# Substitutions in a minibinder against an archaeal helix-turn-helix regulator

The target is a helix-turn-helix transcriptional regulator from Candidatus Woesearchaeota archaeon.

Target sequence: MARRGRPTYSKVRQNVIEILHFQGEAYGYQIYKAYKELFPAVTLRVIYYHLSKGKQLGEFEVCEVKKTKGEYSWGGEAEKIFYKLGPKAKPRVDETVRAYFEKQGKSPPATQ

Starting binder sequence: GIYIQLDRAVFDELAKADPDAAQRILRTAEEQNAPDGEGDENSFVVEFPIKPGNWKPPADNPGLEIIIRSPEQAIKFMRSL

Backbone model:
Amino acid sequence: MARRGRPTYSKVRQNVIEILHFQGEAYGYQIYKAYKELFPAVTLRVIYYHLSKGKQLGEFEVCEVKKTKGEYSWGGEAEKIFYKLGPKAKPRVDETVRAYFEKQGKSPPATQ
Amino acid sequence: GIYIQLDRAVFDELAKADPDAAQRILRTAEEQNAPDGEGDENSFVVEFPIKPGNWKPPADNPGLEIIIRSPEQAIKFMRSL
């Protein structure tokens, strides 16, 4: 019998956790490209939404912001915002995701 | 598009400084509801179009993301639209 009040779970956010587990650091569009190859497609906005929510929940952290100079009407810069797993992330170490990144020559960070 | 991200704390300060800009962000975010989750009061991700003319997104990052870290930054961005 399911308990009431269980924390909200997102399959999309869990999939992003799996991608970051193997990729280490990635910016949102990079995550989106891997996501589309591995899972049923979502929009880039959905990826950014879950990155923001995961950051709030402690599942992701921003580890680097790379800025590109530009003449934008808002006066700012274009950014690549790199994410990594945060302390609250609970990767399942999905074997399909592992195989995808191993084909590209990437391995997860050294674990425990 | 250009994707802005801001926390509730920044949004609340924006709402004090420029209520019309804050209202526009909130309504735009509501129109763009996340498909597989409830709205999150503690952070927002809102998409705005890139205006043509002075910049073209790079092929490796066509969806630019900007973290808005202050109400002044948000006001400047919203007024550029």

All structures and binding outcomes here are computed, not measured.

## The target's Tyr48 helix and Trp74 loop

Round 1 makes two binder substitutions, Tyr3→Leu and Phe77→Tyr. Tyr3, on strand 1, rests against target Leu44, Arg45 and Tyr48, and Phe77, on helix 3, against target Trp74. The model says the pair greatly weakens the interface. No reliable pose emerges, and neither change can be blamed alone.

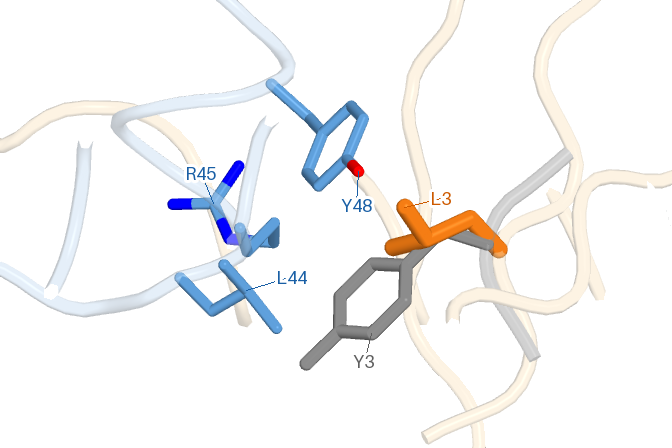
Tyr3→Leu beside target Leu44, Arg45 and Tyr48, with the old side chain gray, the new one orange and target residues blue. These views use one predicted model apiece and draw its polar contacts as dashes; a bond that most other predictions lack is treated as absent in the text.

Round 2 makes Ile66→Val on strand 3, where isoleucine touches target Trp74. When it is applied, predicted binding weakens. The pose is uncertain, but the missing methyl group may matter in this setting.

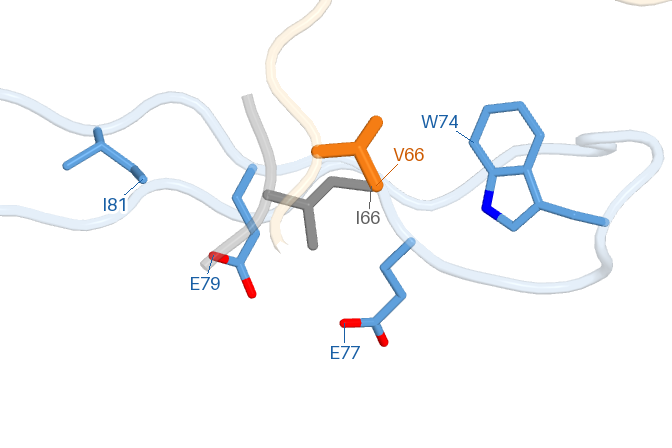
Ile66→Val near target Trp74, Glu77, Glu79 and Ile81.

Round 3 combines Ser43→Leu, Trp55→Pro, Ile66→Val and Lys76→Arg. Ser43, on strand 2, hydrogen-bonds to target Ser52, loop residue Trp55 meets target Tyr72, and Ile66 and Lys76 meet target Trp74. With all four installed, the binder is predicted to be far superior, and they are carried forward.

Leu43 lies across target Tyr49, Ser52 and Lys53, and Pro55 against target Glu71 and Tyr72, while Val66 and Arg76 only graze the target. Binder Asp40 gains a salt bridge to target Lys53. Leucine plausibly suits the tyrosine ring and lysine's hydrocarbon stem, but its contribution is not isolated.

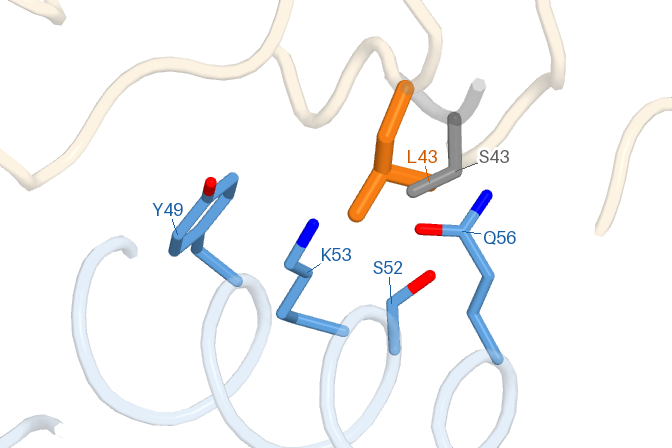
Ser43→Leu among target Tyr49, Ser52, Lys53 and Gln56.

Round 4 makes Leu43→Tyr, replacing that leucine on target Tyr49, Ser52 and Lys53. Provided tyrosine is present, the binder's hold is expected to loosen. The ring keeps those contacts and reaches target Gln56, but binder Glu38 loses hydrogen bonds to target Tyr49 and His50. The bulk may displace the neighboring binder loop.

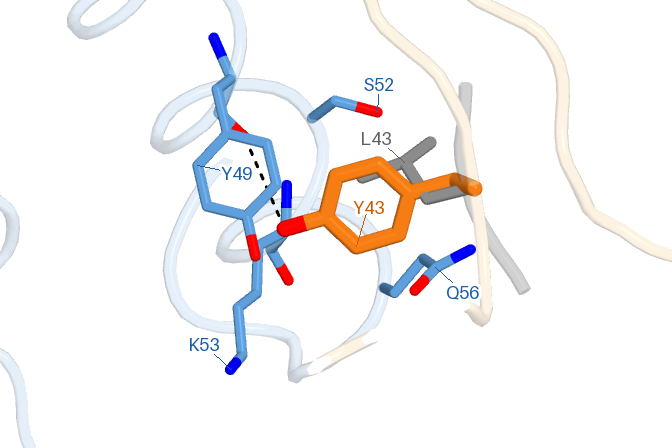
Leu43→Tyr among target Tyr49, Ser52, Lys53 and Gln56.

## The binder's loops and adjoining strands

Round 5 tries Asp60→Tyr at a loop residue that salt-bridges target Lys80 and hydrogen-bonds through its backbone to target Tyr27. Binding drops sharply, per the model. With no dependable pose, the cause is unclear, though a large ring may fit this loop poorly.

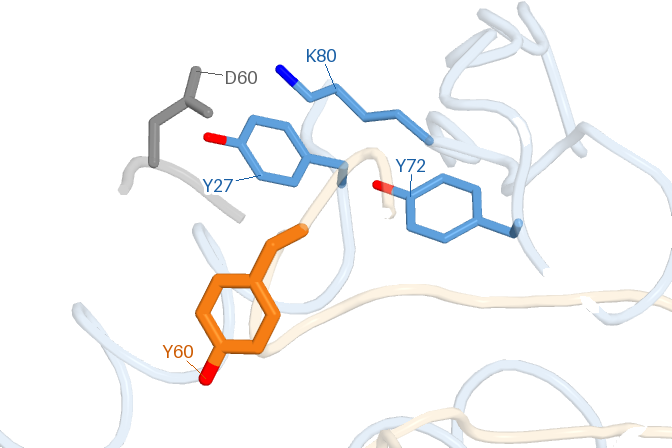
Asp60→Tyr laid onto the earlier pose, near target Tyr27, Tyr72 and Lys80.

For round 6, consider Leu43→Lys, at the leucine covering target Tyr49, Ser52 and Lys53. Relative to the best design so far, predicted affinity is lowered. Lysine touches only target Ser52 and Gln56, and binder Glu38 loses the same hydrogen bonds. Repulsion from target Lys53 is a likely contributor.

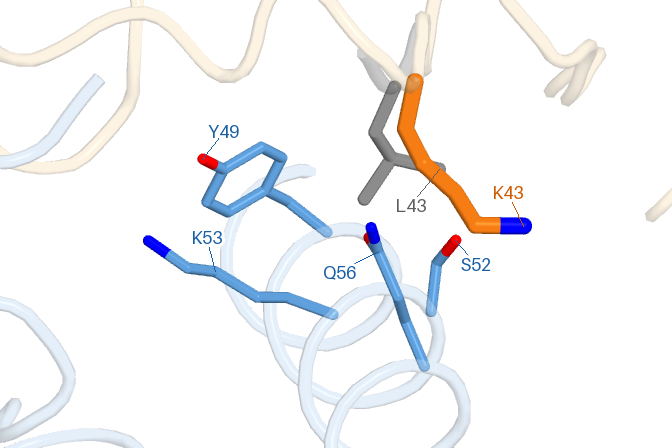
Leu43→Lys beside target Tyr49, Ser52, Lys53 and Gln56.

Round 7 pairs Pro57→Asp with Leu64→Val. Loop residue Pro57 skims target Tyr72, while Leu64, on strand 3, nestles against target Tyr72, Trp74 and Ala78. The model says the pair severely weakens the interface. It offers no trustworthy pose, so a floppier loop and valine's shorter reach both remain possible causes.

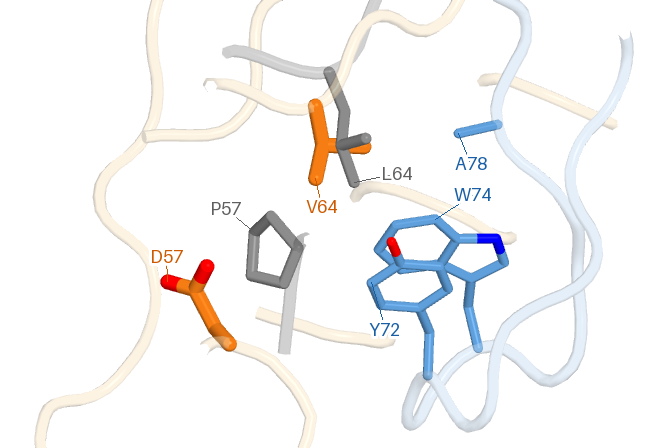
Leu64→Val and Pro57→Asp near target Tyr72, Trp74 and Ala78.

## Around target Arg45, Tyr48 and Tyr72

Round 8 makes Pro35→Arg on helix 2, where proline now has no consistent target contact. When it is applied, modelled binding strengthens, and Arg35 is kept. Arginine sits near the like charge of target Arg45, which hardly explains a gain. However, binder Asp36 now salt-bridges that Arg45, and both Asp36 and binder Glu38 meet target Val46. Replacing proline may let the helix settle more favorably.

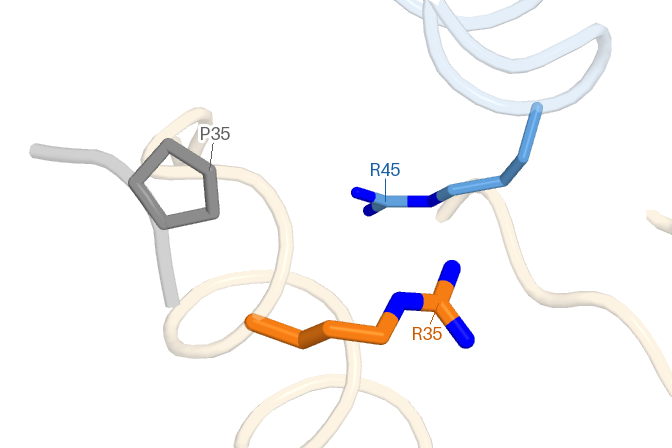
Pro35→Arg near target Arg45, with the old binder laid onto the new pose.

Round 9 combines Tyr3→Arg, Asp40→Asn, Leu43→Glu and Phe77→Asp. Tyr3 touches target Leu44, Arg45 and Tyr48, Asp40 and Leu43 share target Tyr49 and Lys53, and Phe77 meets target Trp74. With these installed, the binder is predicted to be far inferior. Arg3 keeps target Leu44 and Tyr48, Glu43 only hydrogen-bonds to target Ser52, and Asn40 and Asp77 make glancing contact. Lost nonpolar packing at 43 and 77 may be responsible.

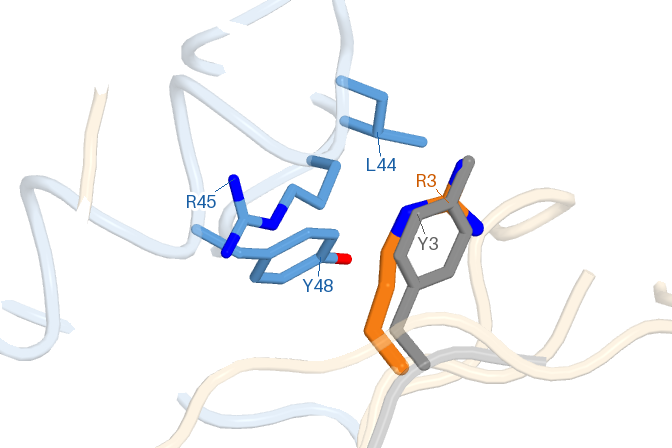
Tyr3→Arg beside target Leu44, Arg45 and Tyr48.

Round 10 makes Gln5→Met, Leu43→Gln, Glu65→Asp and Phe77→Trp. Gln5, on strand 1, hydrogen-bonds to target Ser52, which Leu43 also touches. Glu65, on strand 3, meets target Tyr48, Ile81 and the Glu79 backbone, and Phe77 meets target Trp74. Provided all four are present, the predicted hold stays about the same, and none is kept. Met5 finds target Tyr48, while Gln43, Asp65 and Trp77 retain most of the old packing. Gains and losses could also be cancelling.

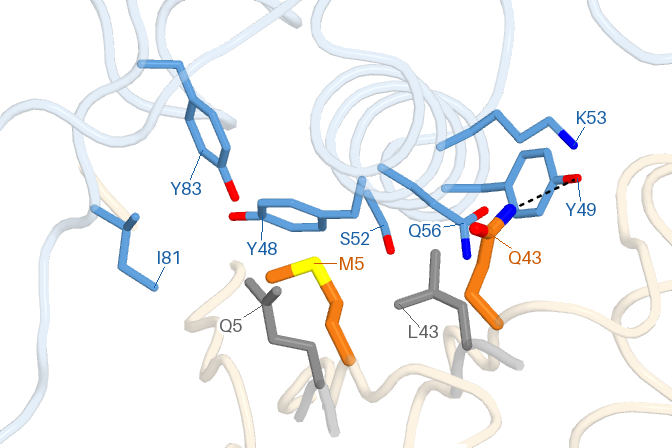
Leu43→Gln and Gln5→Met near target Tyr48, Tyr49, Ser52 and Lys53.

Round 11 tries Pro55→Val and Leu64→Phe. Pro55 touches target Glu71 and Tyr72, and Leu64 target Tyr72, Trp74 and Ala78. Binding holds about steady, per the model, and neither is adopted. Val55 keeps only target Glu71, while Phe64 keeps all of leucine's partners, suggesting room for a ring.

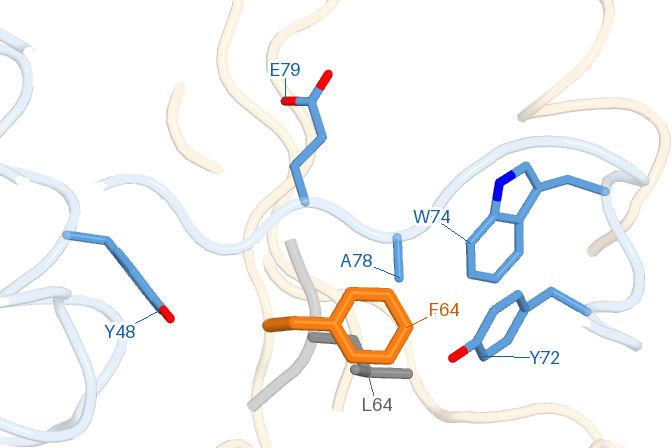
Leu64→Phe among target Tyr72, Trp74 and Ala78.

## From binder helix 2 to strand 2

For round 12, consider Asp36→Lys, at the aspartate that pairs with target Arg45 and touches target Val46. Relative to the best design so far, computed affinity is lowered. Lys36 finds no lasting contact, probably because reversing the charge turns attraction to the arginine into repulsion.

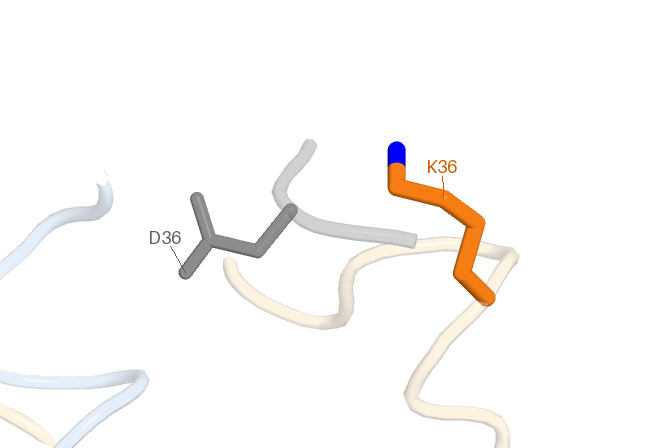
Asp36→Lys, with the old binder laid onto the new pose and no target residue near enough to draw.

Round 13 makes Asp40→Val at the loop residue that leans on target Tyr49 and salt-bridges target Lys53. The model says the interface stays about as strong, so Asp40 remains. Val40 has no stable partner. An exposed salt bridge may be worth little, or new hydrogen bonds to target Arg45 and Glu79 may compensate.

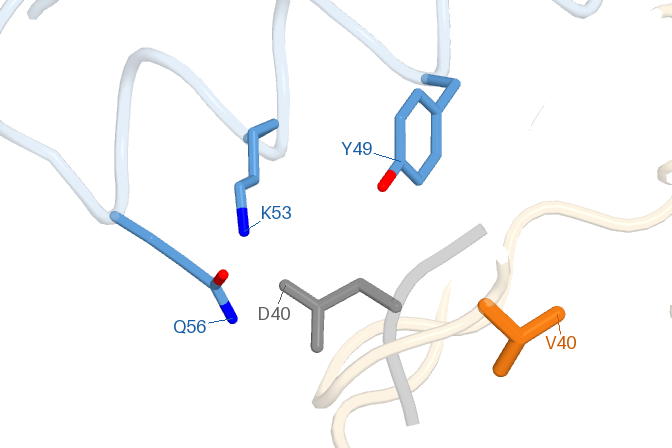
Asp40→Val near target Tyr49, Lys53 and Gln56.

Round 14 makes Leu43→Met, again over target Tyr49, Ser52 and Lys53. When it is applied, predicted binding persists essentially unchanged, and leucine stays. Methionine covers the same residues, presumably because it is similarly sized and nonpolar.

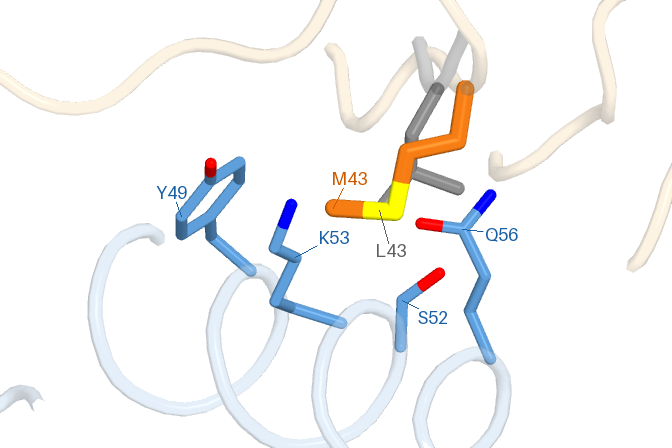
Leu43→Met among target Tyr49, Ser52, Lys53 and Gln56.

Round 15 pairs Arg35→Tyr with Asp36→Tyr. Arg35 lies near target Arg45, which Asp36 salt-bridges. With both installed, the binder is expected to prove inferior. Neither ring settles on the target, and binder Glu38 loses packing against target Val46 and His50. As in round 12, losing Asp36 is a plausible cause.

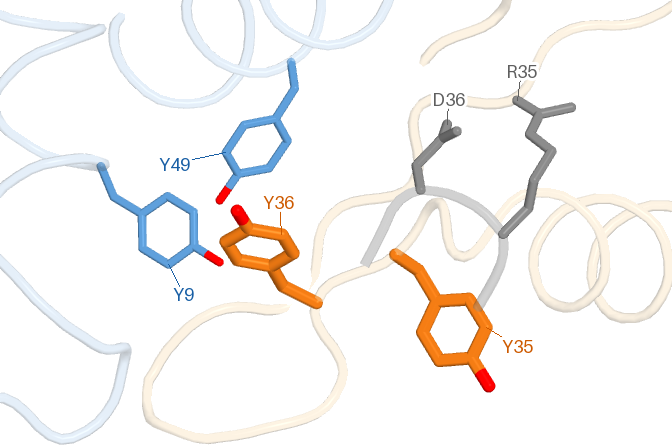
Asp36→Tyr and Arg35→Tyr with target Tyr9 and Tyr49, the old binder laid onto the new pose.

Round 16 makes Leu43→Gln alone, where leucine spans target Tyr49, Ser52 and Lys53. Provided glutamine is present, the modelled hold is about the same, and leucine again stays. Glutamine preserves those contacts, suggesting that moderate size and lack of charge matter more than strict hydrophobicity.

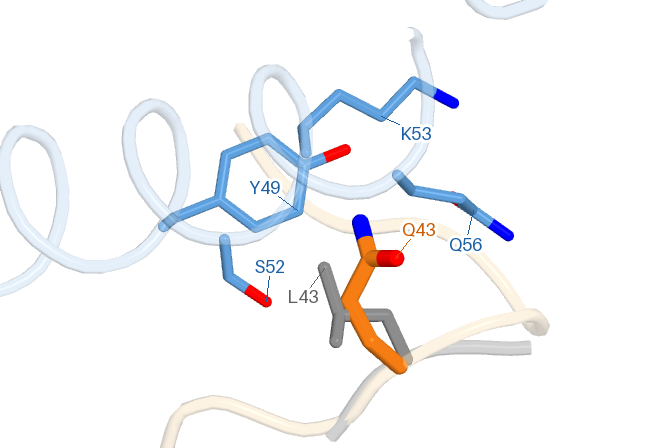
Leu43→Gln beside target Tyr49, Ser52, Lys53 and Gln56.

## Binder strand 1 and helix 3

Round 17 tries Tyr3→His, Asp36→Pro, Glu65→Lys and Phe77→Tyr. Tyr3 and Asp36 engage target Arg45, Tyr3 and Glu65 target Tyr48, and Phe77 target Trp74. Binding drops steeply, per the model. His3 merely brushes target Tyr48, Pro36 disengages and Lys65 loses target Ile81, although Tyr77 still meets target Trp74. Several losses probably add up.

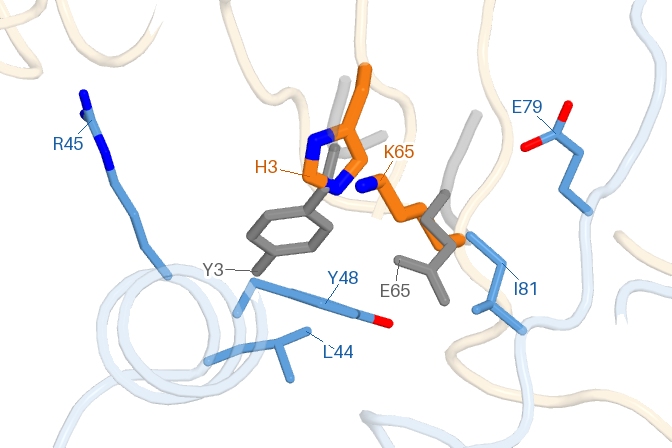
Glu65→Lys and Tyr3→His near target Leu44, Arg45, Tyr48, Glu79 and Ile81.

For round 18, consider Tyr3→Arg alone, replacing the ring on target Leu44, Arg45 and Tyr48. Relative to the best design so far, predicted affinity is neither clearly raised nor lowered, so Tyr3 stays. Arginine still lies against target Leu44 and Tyr48, perhaps using its long stem. Round 9's decline therefore probably depends on its other substitutions.

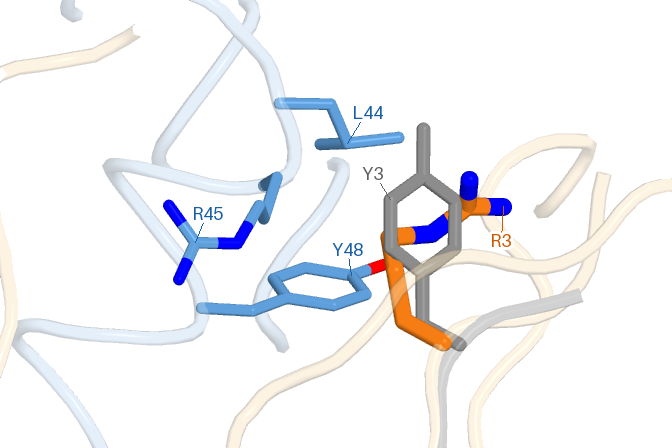
Tyr3→Arg with target Leu44, Arg45 and Tyr48.

Round 19 pairs Gln5→Phe with Phe77→Trp. Gln5 hydrogen-bonds to target Ser52, and Phe77 rests on target Trp74. The model says the pair strengthens the interface, and both are kept. Phe5 presses against target Tyr48 and Ser52, and Trp77 against target Trp74, though binder Asp60 loses its salt bridge. Added aromatic surface may explain the gain, but neither substitution is tested alone.

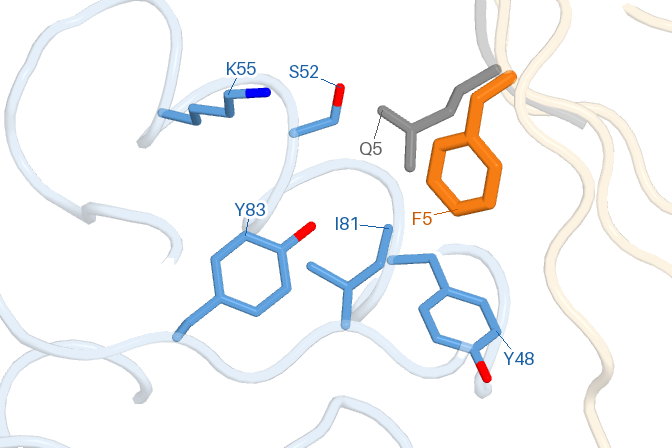
Gln5→Phe among target Tyr48, Ser52, Lys55, Ile81 and Tyr83.

## The whole interface

The best design overall carries Gln5→Phe, Pro35→Arg, Ser43→Leu, Trp55→Pro, Ile66→Val, Lys76→Arg and Phe77→Trp. It has a confidently modelled interface and is predicted to bind far better than the start.

Its sequence: GIYIFLDRAVFDELAKADPDAAQRILRTAEEQNARDGEGDENLFVVEFPIKPGNPKPPADNPGLEVIIRSPEQAIRWMRSL

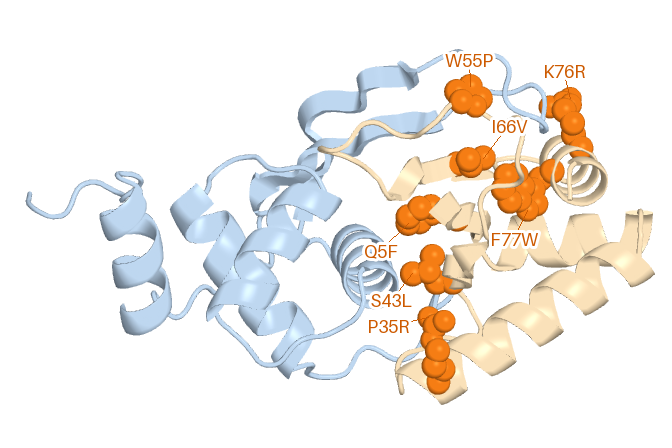
The whole complex, with the target pale blue, the binder pale orange and side chains that differ from the start as orange spheres.

Along the target helix from Leu44 to Lys53, the predictions favor broad packing by binder positions 3, 5, 43 and 45. Position 3 accepts tyrosine or arginine, and the best design has phenylalanine at 5 and the original valine at 45. Position 43 suits a medium, uncharged side chain, with leucine, methionine and glutamine preferred to tyrosine or lysine. On helix 2, they favor arginine over proline at 35, and aspartate at 36 facing target Arg45.

Around target Tyr72 and Trp74, the predictions favor leucine or phenylalanine at binder position 64 and phenylalanine or tryptophan at 77, though that evidence comes from combined substitutions. They argue against lysine at 36 and tyrosine at 60, and every combination with tyrosine or aspartate at 77 fares far worse. The salt bridges from binder Asp40 and Asp60 appear dispensable, and Val66, unfavorable alone in the starting design, earns no credit simply for appearing in the best one.